Scientist: Our target is a phage head-tail adaptor from Alphaproteobacteria.

Its sequence is: MKAPVRVGDLRHRVIIESAVRTSDGAGGSTTEWNTVAEVWAAIWSRTADESFTLDRVAGTASHDIWIRHRSDVTPAMRFRCGARIFDILGAIDVEDRNAWLKCPCAERDL

The starting minibinder, 74 residues long, is: SNMSRAERLRKIGRILFNIMELLKKDPELKEEMGFDMSAEEYYNMIQSMPDDELDWFIERLADTLMEIEEKLAQ

Predicted complex (target, then binder):
């Protein structure tokens, strides 16, 4: 099975970020986001039909974000593209050959 | 091997040139493959890539070229 994405689809430079919890000095904590990497990405929005699938990951995702294969992407991370934030829901090596990584994502509202 | 960054970039340029030349002959296939990025846009993309990402990119372009050749042979 081939991934539908091609290198010409990589139109966005995005930042992969991971969360770090830190104490705020007032008895609570805050989340701070550290840069993991900066990569080229294809940002593909899902249609209404795609959003109604019964796959739990597919059913909550607003976008599929495609990047080159990496082993360090987890659902605890997010993509940043300018002001846009995409929470990573999964990371799938669609072809099982370390070429592409498909990341179902939920975009945060403003 | 000790392929330099310049050698990597030249290899990318040769494969991109071959892809673009083949697709000039078949506008429907060009649209199907989504190859509407300009040479300048590709150049800017690859300039930001470290060498291991360039090696990955070469492999993906080779995949694309093979797919184009297969489709044109049909």
């Amino acid at each position: 099975m081939k991934a539908p994405v091609r290198v010409g689809d990589l139109r966005h430079r995005v930042i992969i970020e991971s969360a770090v919890r830190t104490s705020d000095g007032a008895g609570g904590s805050t989340t701070e986001w550290n840069t993991v990497a900066e990569v080229w990405a294809a940002i593909w929005s899902r249609t209404a039909d795609e959003s109604f699938t019964l796959d739990r990951v597919a059913g909550t995702a607003s976008h599929d974000i495609w990047i080159r294969h990496r082993s360090d992407v987890t659902p605890a991370m997010r993509f940043r593209c300018g002001a846009r934030i995409f929470d990573i829901l999964g990371a799938i090596d669609v072809e099982d050959r370390n070429a592409w990584l498909k990341c179902p994502c939920a975009e945060r509202d403003l | 091997s000790n392929m330099s960054r310049a050698e990597r970039l030249r290899k990318i340029g040769r494969i991109l040139f071959n892809i673009m030349e083949l697709l000039k002959k078949d506008p429907e296939l060009k649209e199907e493959m989504g190859f509407d990025m300009s040479a300048e846009e590709y150049y800017n993309m690859i300039q930001s890539m470290p060498d291991d990402e360039l090696d990955w990119f070469i492999e993906r372009l080779a995949d694309t070229l093979m797919e184009i050749e297969e489709k044109l042979a049909q």

Where is the site?

Colleague: It spans the target's stretch from Arg6 to Arg11, plus Trp40, Arg68 and the segment from Arg97 to Trp100, mixing hydrophobic groups with positive charges. All structures, gains and losses here are computed rather than measured. Each trial modifies the baseline, the best design so far, and only improvements carry forward.

Scientist: So if I change binder Asp36 to Glu and Met45 to Ile, does binding go down?

Colleague: Yes, predicted binding drops sharply. In the baseline, Asp36 forms a salt bridge with target Arg11, and Met45 rests against target Leu10 and Trp40. The variant has no reliable placement, and neither replacement can be singled out.

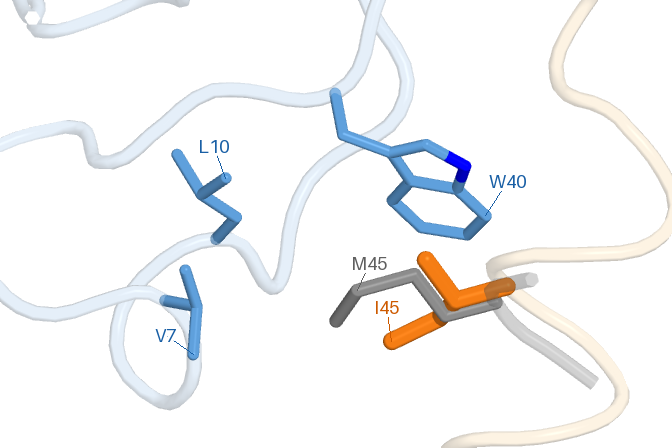
Binder Met45 to Ile, with the old side chain gray, the new one orange, and target Val7, Leu10 and Trp40 blue. Each close-up shows one of several predicted models, with close polar atoms joined by dashes; the text goes by what most predictions agree on, which may be fewer bonds.

Scientist: Do Tyr42 to Phe, Met45 to Ile and Glu53 to Asp make the association less stable?

Colleague: Yes, it is predicted to be less stable. Position 42 loses its glancing touch on target Gly8. Ile45 keeps target Trp40 but loses Leu10, perhaps lacking methionine's reach. Asp53 gains a salt bridge to target Arg68, while binder Asp52 loses its own.

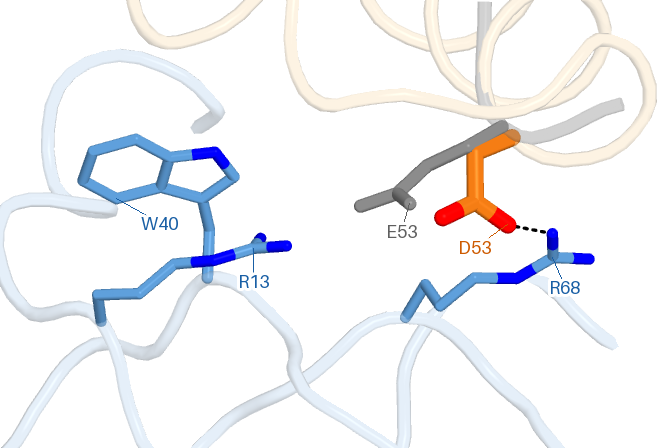
Binder Glu53 to Asp, with target Arg13, Trp40 and Arg68.

Scientist: If the baseline acquires Met33 to Lys, Arg60 to Glu and Asp63 to Gln, which way does binding move?

Colleague: Far downward, the predictions say. Originally, Met33 meets target Arg6, Arg60 lies against target Val7, Ala99 and Trp100, and Asp63 pairs with target Arg97. All three positions change charge together, and no dependable complex emerges.

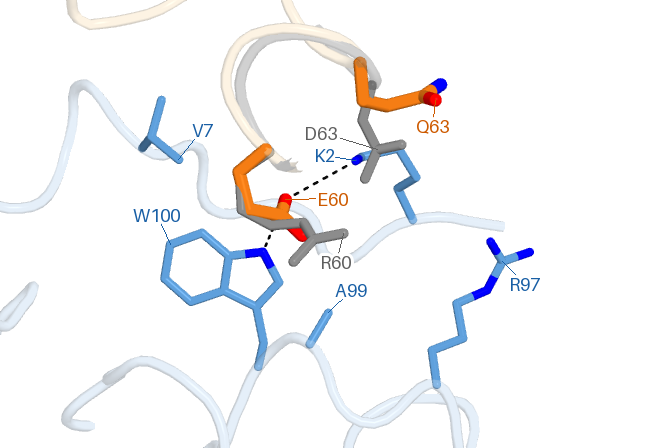
Binder Arg60 to Glu and Asp63 to Gln, with target Val7, Arg97, Ala99 and Trp100.

Scientist: Evaluate Met49 to Ile: better binder, worse or equivalent?

Colleague: A worse binder, as modelled. This loop methionine touches target Trp40, whereas isoleucine makes no lasting contact, possibly because it is shorter and branched. Contacts also shift elsewhere, with binder Phe57 gaining target Leu10 and binder Trp56 losing target Val7.

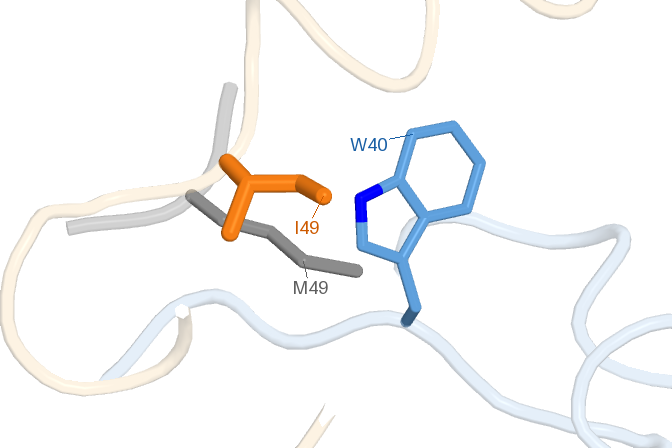
Binder Met49 to Ile, with target Trp40.

Scientist: If I introduce Trp56 to Glu, Leu61 to Met and Asp63 to Tyr, does binding go down?

Colleague: Yes, computed binding falls steeply, with no convincing placement. Trp56, in the fourth helix, normally contacts target Val7, Leu10, Arg68 and Trp100. Losing that ring is a plausible cause, but this trial also removes the charge pairing with target Arg97 and alters position 61.

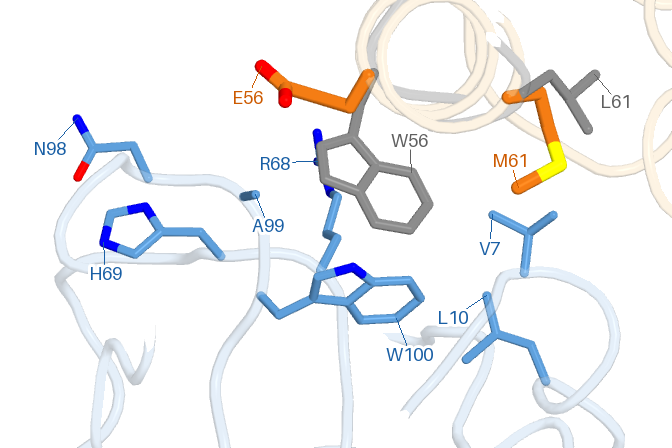
Binder Trp56 to Glu and Leu61 to Met, overlaid on the baseline pose, with target Val7, Leu10, Arg68 and Trp100.

Scientist: Does Met37 to Gln make the association less stable?

Colleague: No, predicted stability rises, and Gln37 joins the baseline. Like methionine, it leans on target Arg11 from a binder loop, but it also hydrogen-bonds to the backbone of target Gly8. A polar amide on a similarly long side chain probably explains the gain, although binder Trp56 loses target Val7.

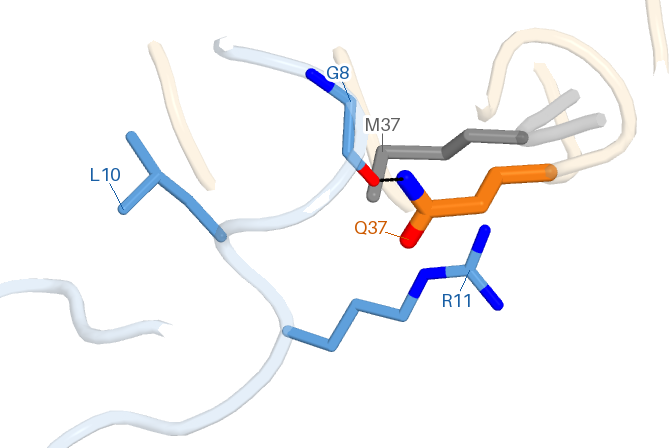
Binder Met37 to Gln, with target Gly8, Leu10 and Arg11.

Scientist: Suppose the baseline acquires Glu53 to Pro. Where does binding go?

Colleague: Sharply downward, by prediction. Glu53 sits against target Arg68, while the proline variant finds no trustworthy fit. Proline removes an acid beside that arginine and restricts the backbone early in the fourth helix; either could matter.

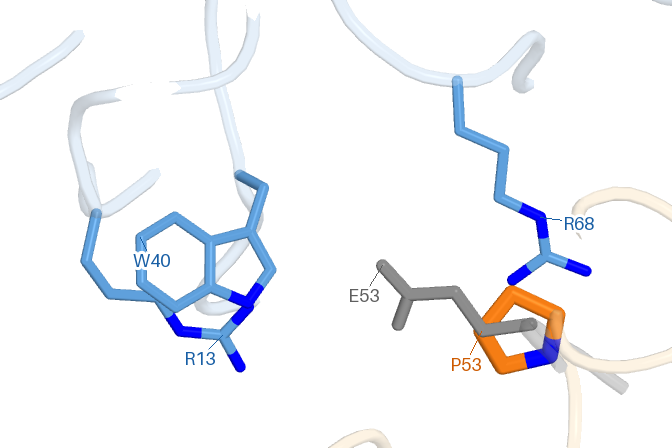
Binder Glu53 to Pro, overlaid on the baseline pose, with target Arg13, Trp40 and Arg68.

Scientist: Evaluate Gly34 to Ser with Asp36 to Thr: better, worse or equivalent?

Colleague: A better predicted binder, so both loop replacements stay. Gly34 only brushes the target, whereas Ser34 hydrogen-bonds to target Asp9. Thr36 trades a salt bridge with target Arg11 for a hydrogen bond, and binder Glu67 gains a salt bridge to target Lys2. Small hydroxyl groups seem to suit this polar patch, though their contributions aren't separated.

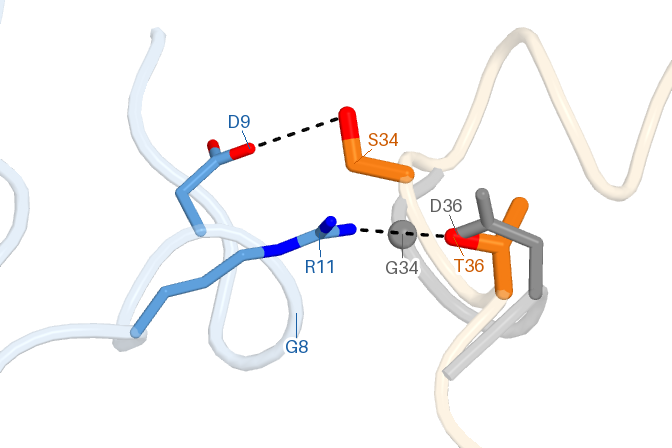
Binder Gly34 to Ser and Asp36 to Thr, with target Gly8, Asp9 and Arg11.

Scientist: So if I introduce Trp56 to Leu, does binding go down?

Colleague: Yes, predicted binding plunges, leaving no reliable arrangement. Tryptophan spans target Leu10, Arg68 and Trp100 and hydrogen-bonds to the backbone of target Ala99. Leucine lacks both the broad ring and its hydrogen-bond donor, suggesting that hydrophobicity alone is insufficient.

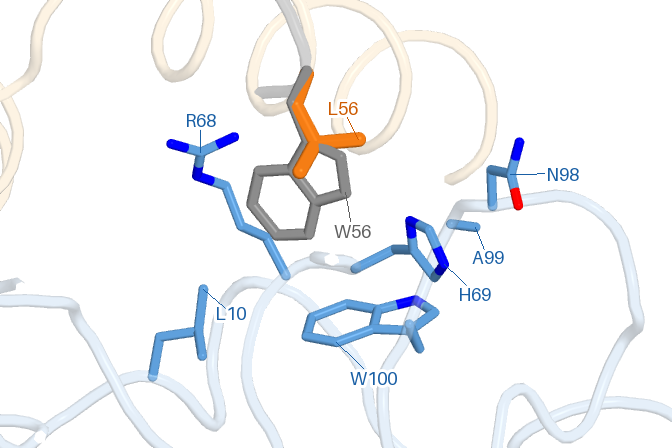
Binder Trp56 to Leu, overlaid on the baseline pose, with target Leu10, Arg68, Ala99 and Trp100.

Scientist: Do Ser4 to Thr and Ser34 to Gly destabilize the association?

Colleague: Yes, the modelled association is less stable. Neither residue at position 4 holds a target contact, which points toward position 34. Glycine bonds through its backbone to target Arg11, but the hydrogen bond to target Asp9 disappears, as does Gln37's bond to target Gly8. Serine may help organize this loop.

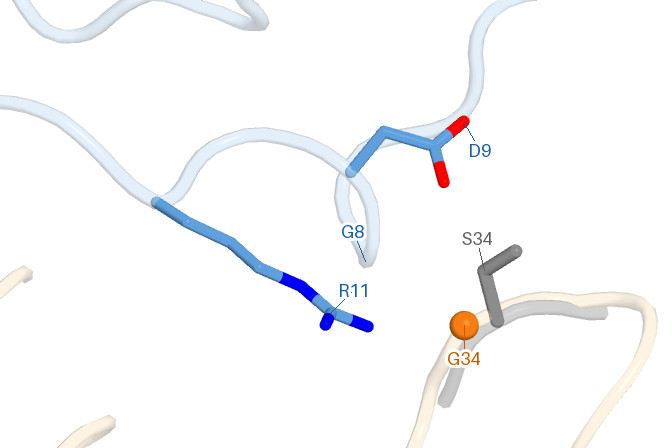
Binder Ser34 to Gly, with target Gly8, Asp9 and Arg11.

Scientist: With Gln37 to Glu, Arg60 to Leu and Leu61 to Phe, which direction would binding move?

Colleague: A long way down, as computed. Glu37 forms a salt bridge with target Arg11 but loses the Gly8 backbone bond, consistent with losing the amide donor. Leu60 keeps target Val7 and Trp100 but misses Ala99, and binder Asp63 separates from target Arg97. Phe61's closer contact with target Val7 apparently cannot compensate.

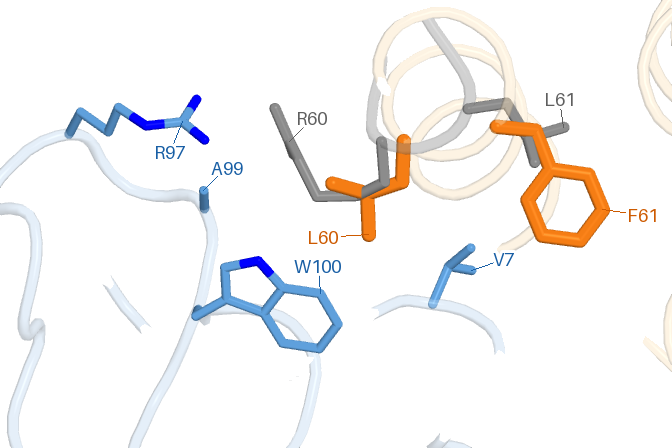
Binder Arg60 to Leu and Leu61 to Phe, with target Val7, Arg97, Ala99 and Trp100.

Scientist: Evaluate Met33 to Ile, Ser34 to Glu and Leu61 to Tyr: better, worse or equivalent?

Colleague: A much worse predicted binder. Ile33 retains target Arg6, and Tyr61 presses against target Val7. Glu34 pairs with target Arg11 but also approaches Asp9, which may repel it. Binder Gln37 loses its bond to target Gly8, and binder Met45 loses target Leu10.

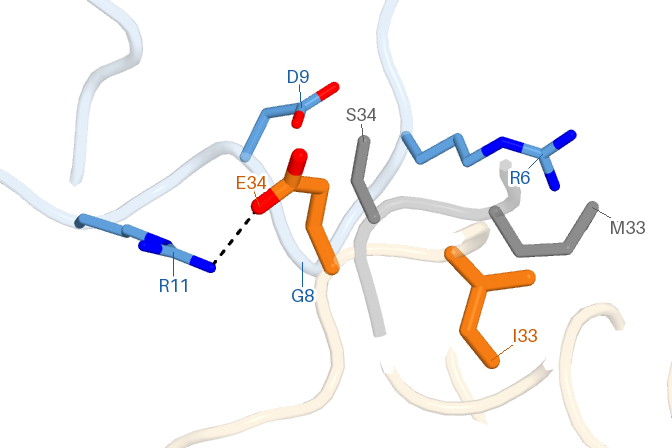
Binder Ser34 to Glu and Met33 to Ile, with target Arg6, Gly8, Asp9 and Arg11.

Scientist: If I introduce Leu61 to Lys, does binding go down?

Colleague: Yes, it is expected to drop greatly, and no credible complex appears. Leu61 only grazes target Val7, so direct contacts don't explain this. A charge here might disturb the binder's own packing.

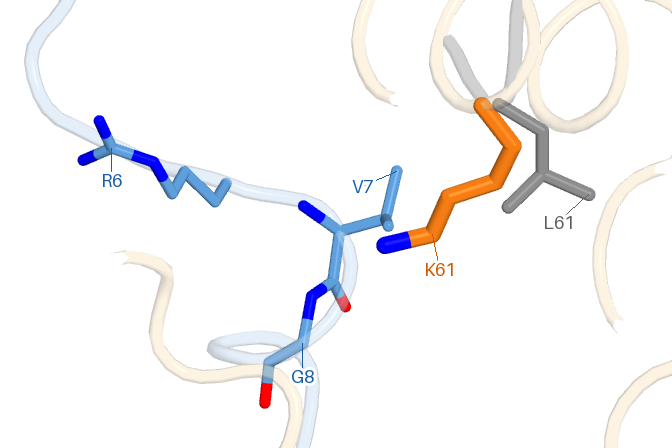
Binder Leu61 to Lys, overlaid on the baseline pose, with target Arg6, Val7 and Gly8.

Scientist: Do Glu53 to Asp and Phe57 to Tyr make the association less stable?

Colleague: Yes, computed stability declines. Asp53 takes over binder Asp52's salt bridge to target Arg68, and Tyr57 keeps phenylalanine's contact with target Val7. Among other shifts, Gln37 loses its bond to target Gly8 and Met45 loses target Leu10, so the cost may be indirect.

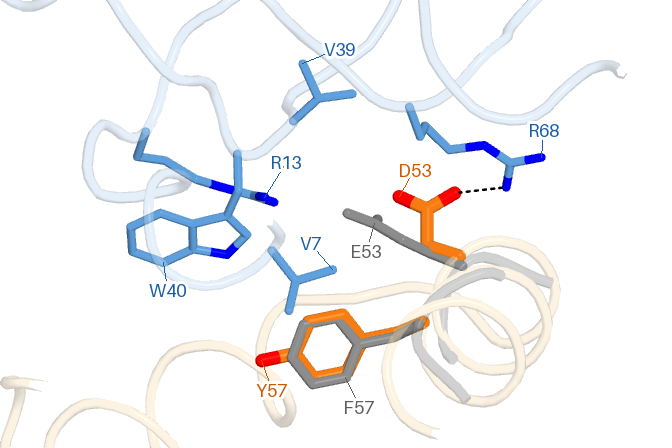
Binder Glu53 to Asp and Phe57 to Tyr, with target Val7, Trp40 and Arg68.

Scientist: If the baseline acquires Phe35 to Val and Arg60 to Lys, which way does binding move?

Colleague: Steeply downward in the predictions. Val35 loses a faint contact with target Val7. Lys60 keeps that valine but loses target Ala99 and Trp100, and Asp63's bridge to target Arg97 breaks. Arginine's flat end group may offer packing that charge alone cannot, though Val35 could share the blame.

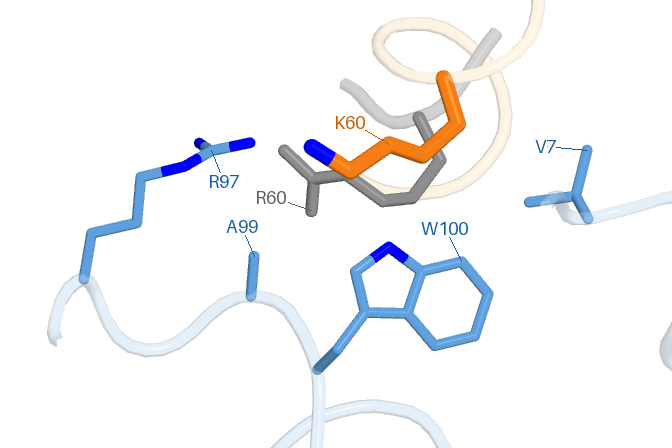
Binder Arg60 to Lys, with target Val7, Arg97, Ala99 and Trp100.

Scientist: Evaluate Thr36 to Glu with Gln37 to Tyr: better, worse or equivalent?

Colleague: Far worse, as modelled. Glu36 turns the hydrogen bond with target Arg11 into a salt bridge. Tyr37 still touches that arginine but lacks glutamine's bond to target Gly8. An added charge pair evidently guarantees nothing here.

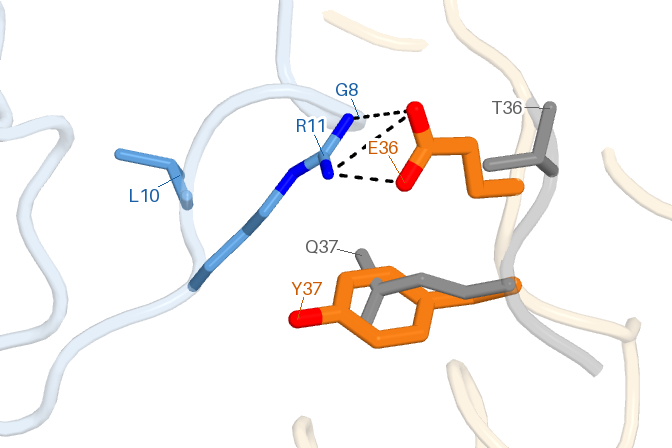
Binder Gln37 to Tyr and Thr36 to Glu, with target Gly8, Leu10 and Arg11.

Scientist: So if I introduce Tyr42 to Trp, Ser48 to Thr and Glu53 to Asp, does binding go down?

Colleague: No, predicted binding goes up, and all three stay. In the third helix, Trp42 covers target Val7 and Gly8, where tyrosine only skims Gly8, and Thr48 preserves the hydrogen bond to target Trp40. Asp53 forms a salt bridge with target Arg68, while binder Asp52 switches to a backbone bond there. The larger ring may help, but no trial isolates it.

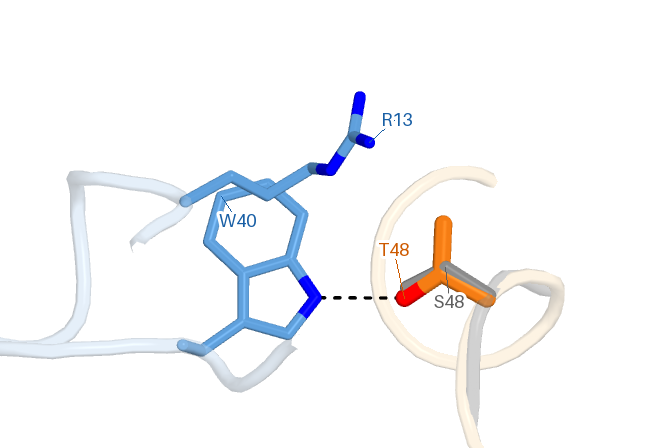
Binder Ser48 to Thr, with target Arg13 and Trp40.

Scientist: Which design is best overall?

Colleague: This one, predicted to be far better than the start. It carries Gly34 to Ser, Asp36 to Thr, Met37 to Gln, Tyr42 to Trp, Ser48 to Thr and Glu53 to Asp.

Its sequence is: SNMSRAERLRKIGRILFNIMELLKKDPELKEEMSFTQSAEEWYNMIQTMPDDDLDWFIERLADTLMEIEEKLAQ

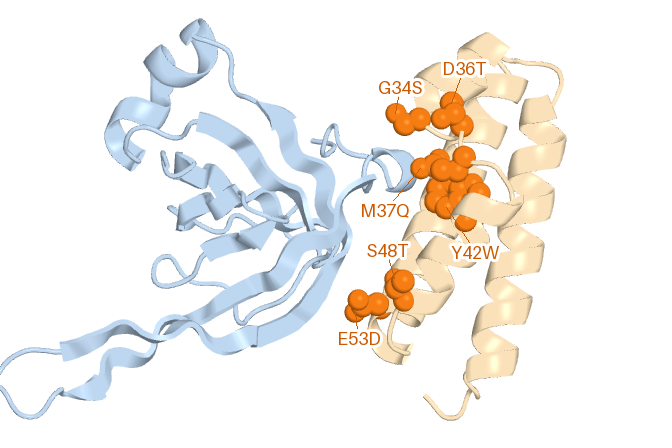
The final complex, with the target pale blue, the binder pale orange and side chains differing from the start as orange spheres.

Scientist: What does this target want from a binder?

Colleague: The predictions favor broad side chains, binder Trp56 and Arg60, across target Val7, Leu10, Ala99 and Trp100, with flexible methionines at binder positions 45 and 49 against target Trp40. Along target Gly8 to Arg11, they favor neutral hydrogen bonders: binder Ser34, Thr36 and Gln37. Binder Trp42, Thr48 and Asp53 are favored as a group, and acids at 53, 63 and 67 meet the target's positive charges.

They disfavor leucine at binder position 56, isoleucine at 49, proline at 53 and lysine at 61. From combined replacements, and so less certainly, they also discourage replacing Arg60 or putting glutamate at 34, 36 or 37, even where it gains a salt bridge.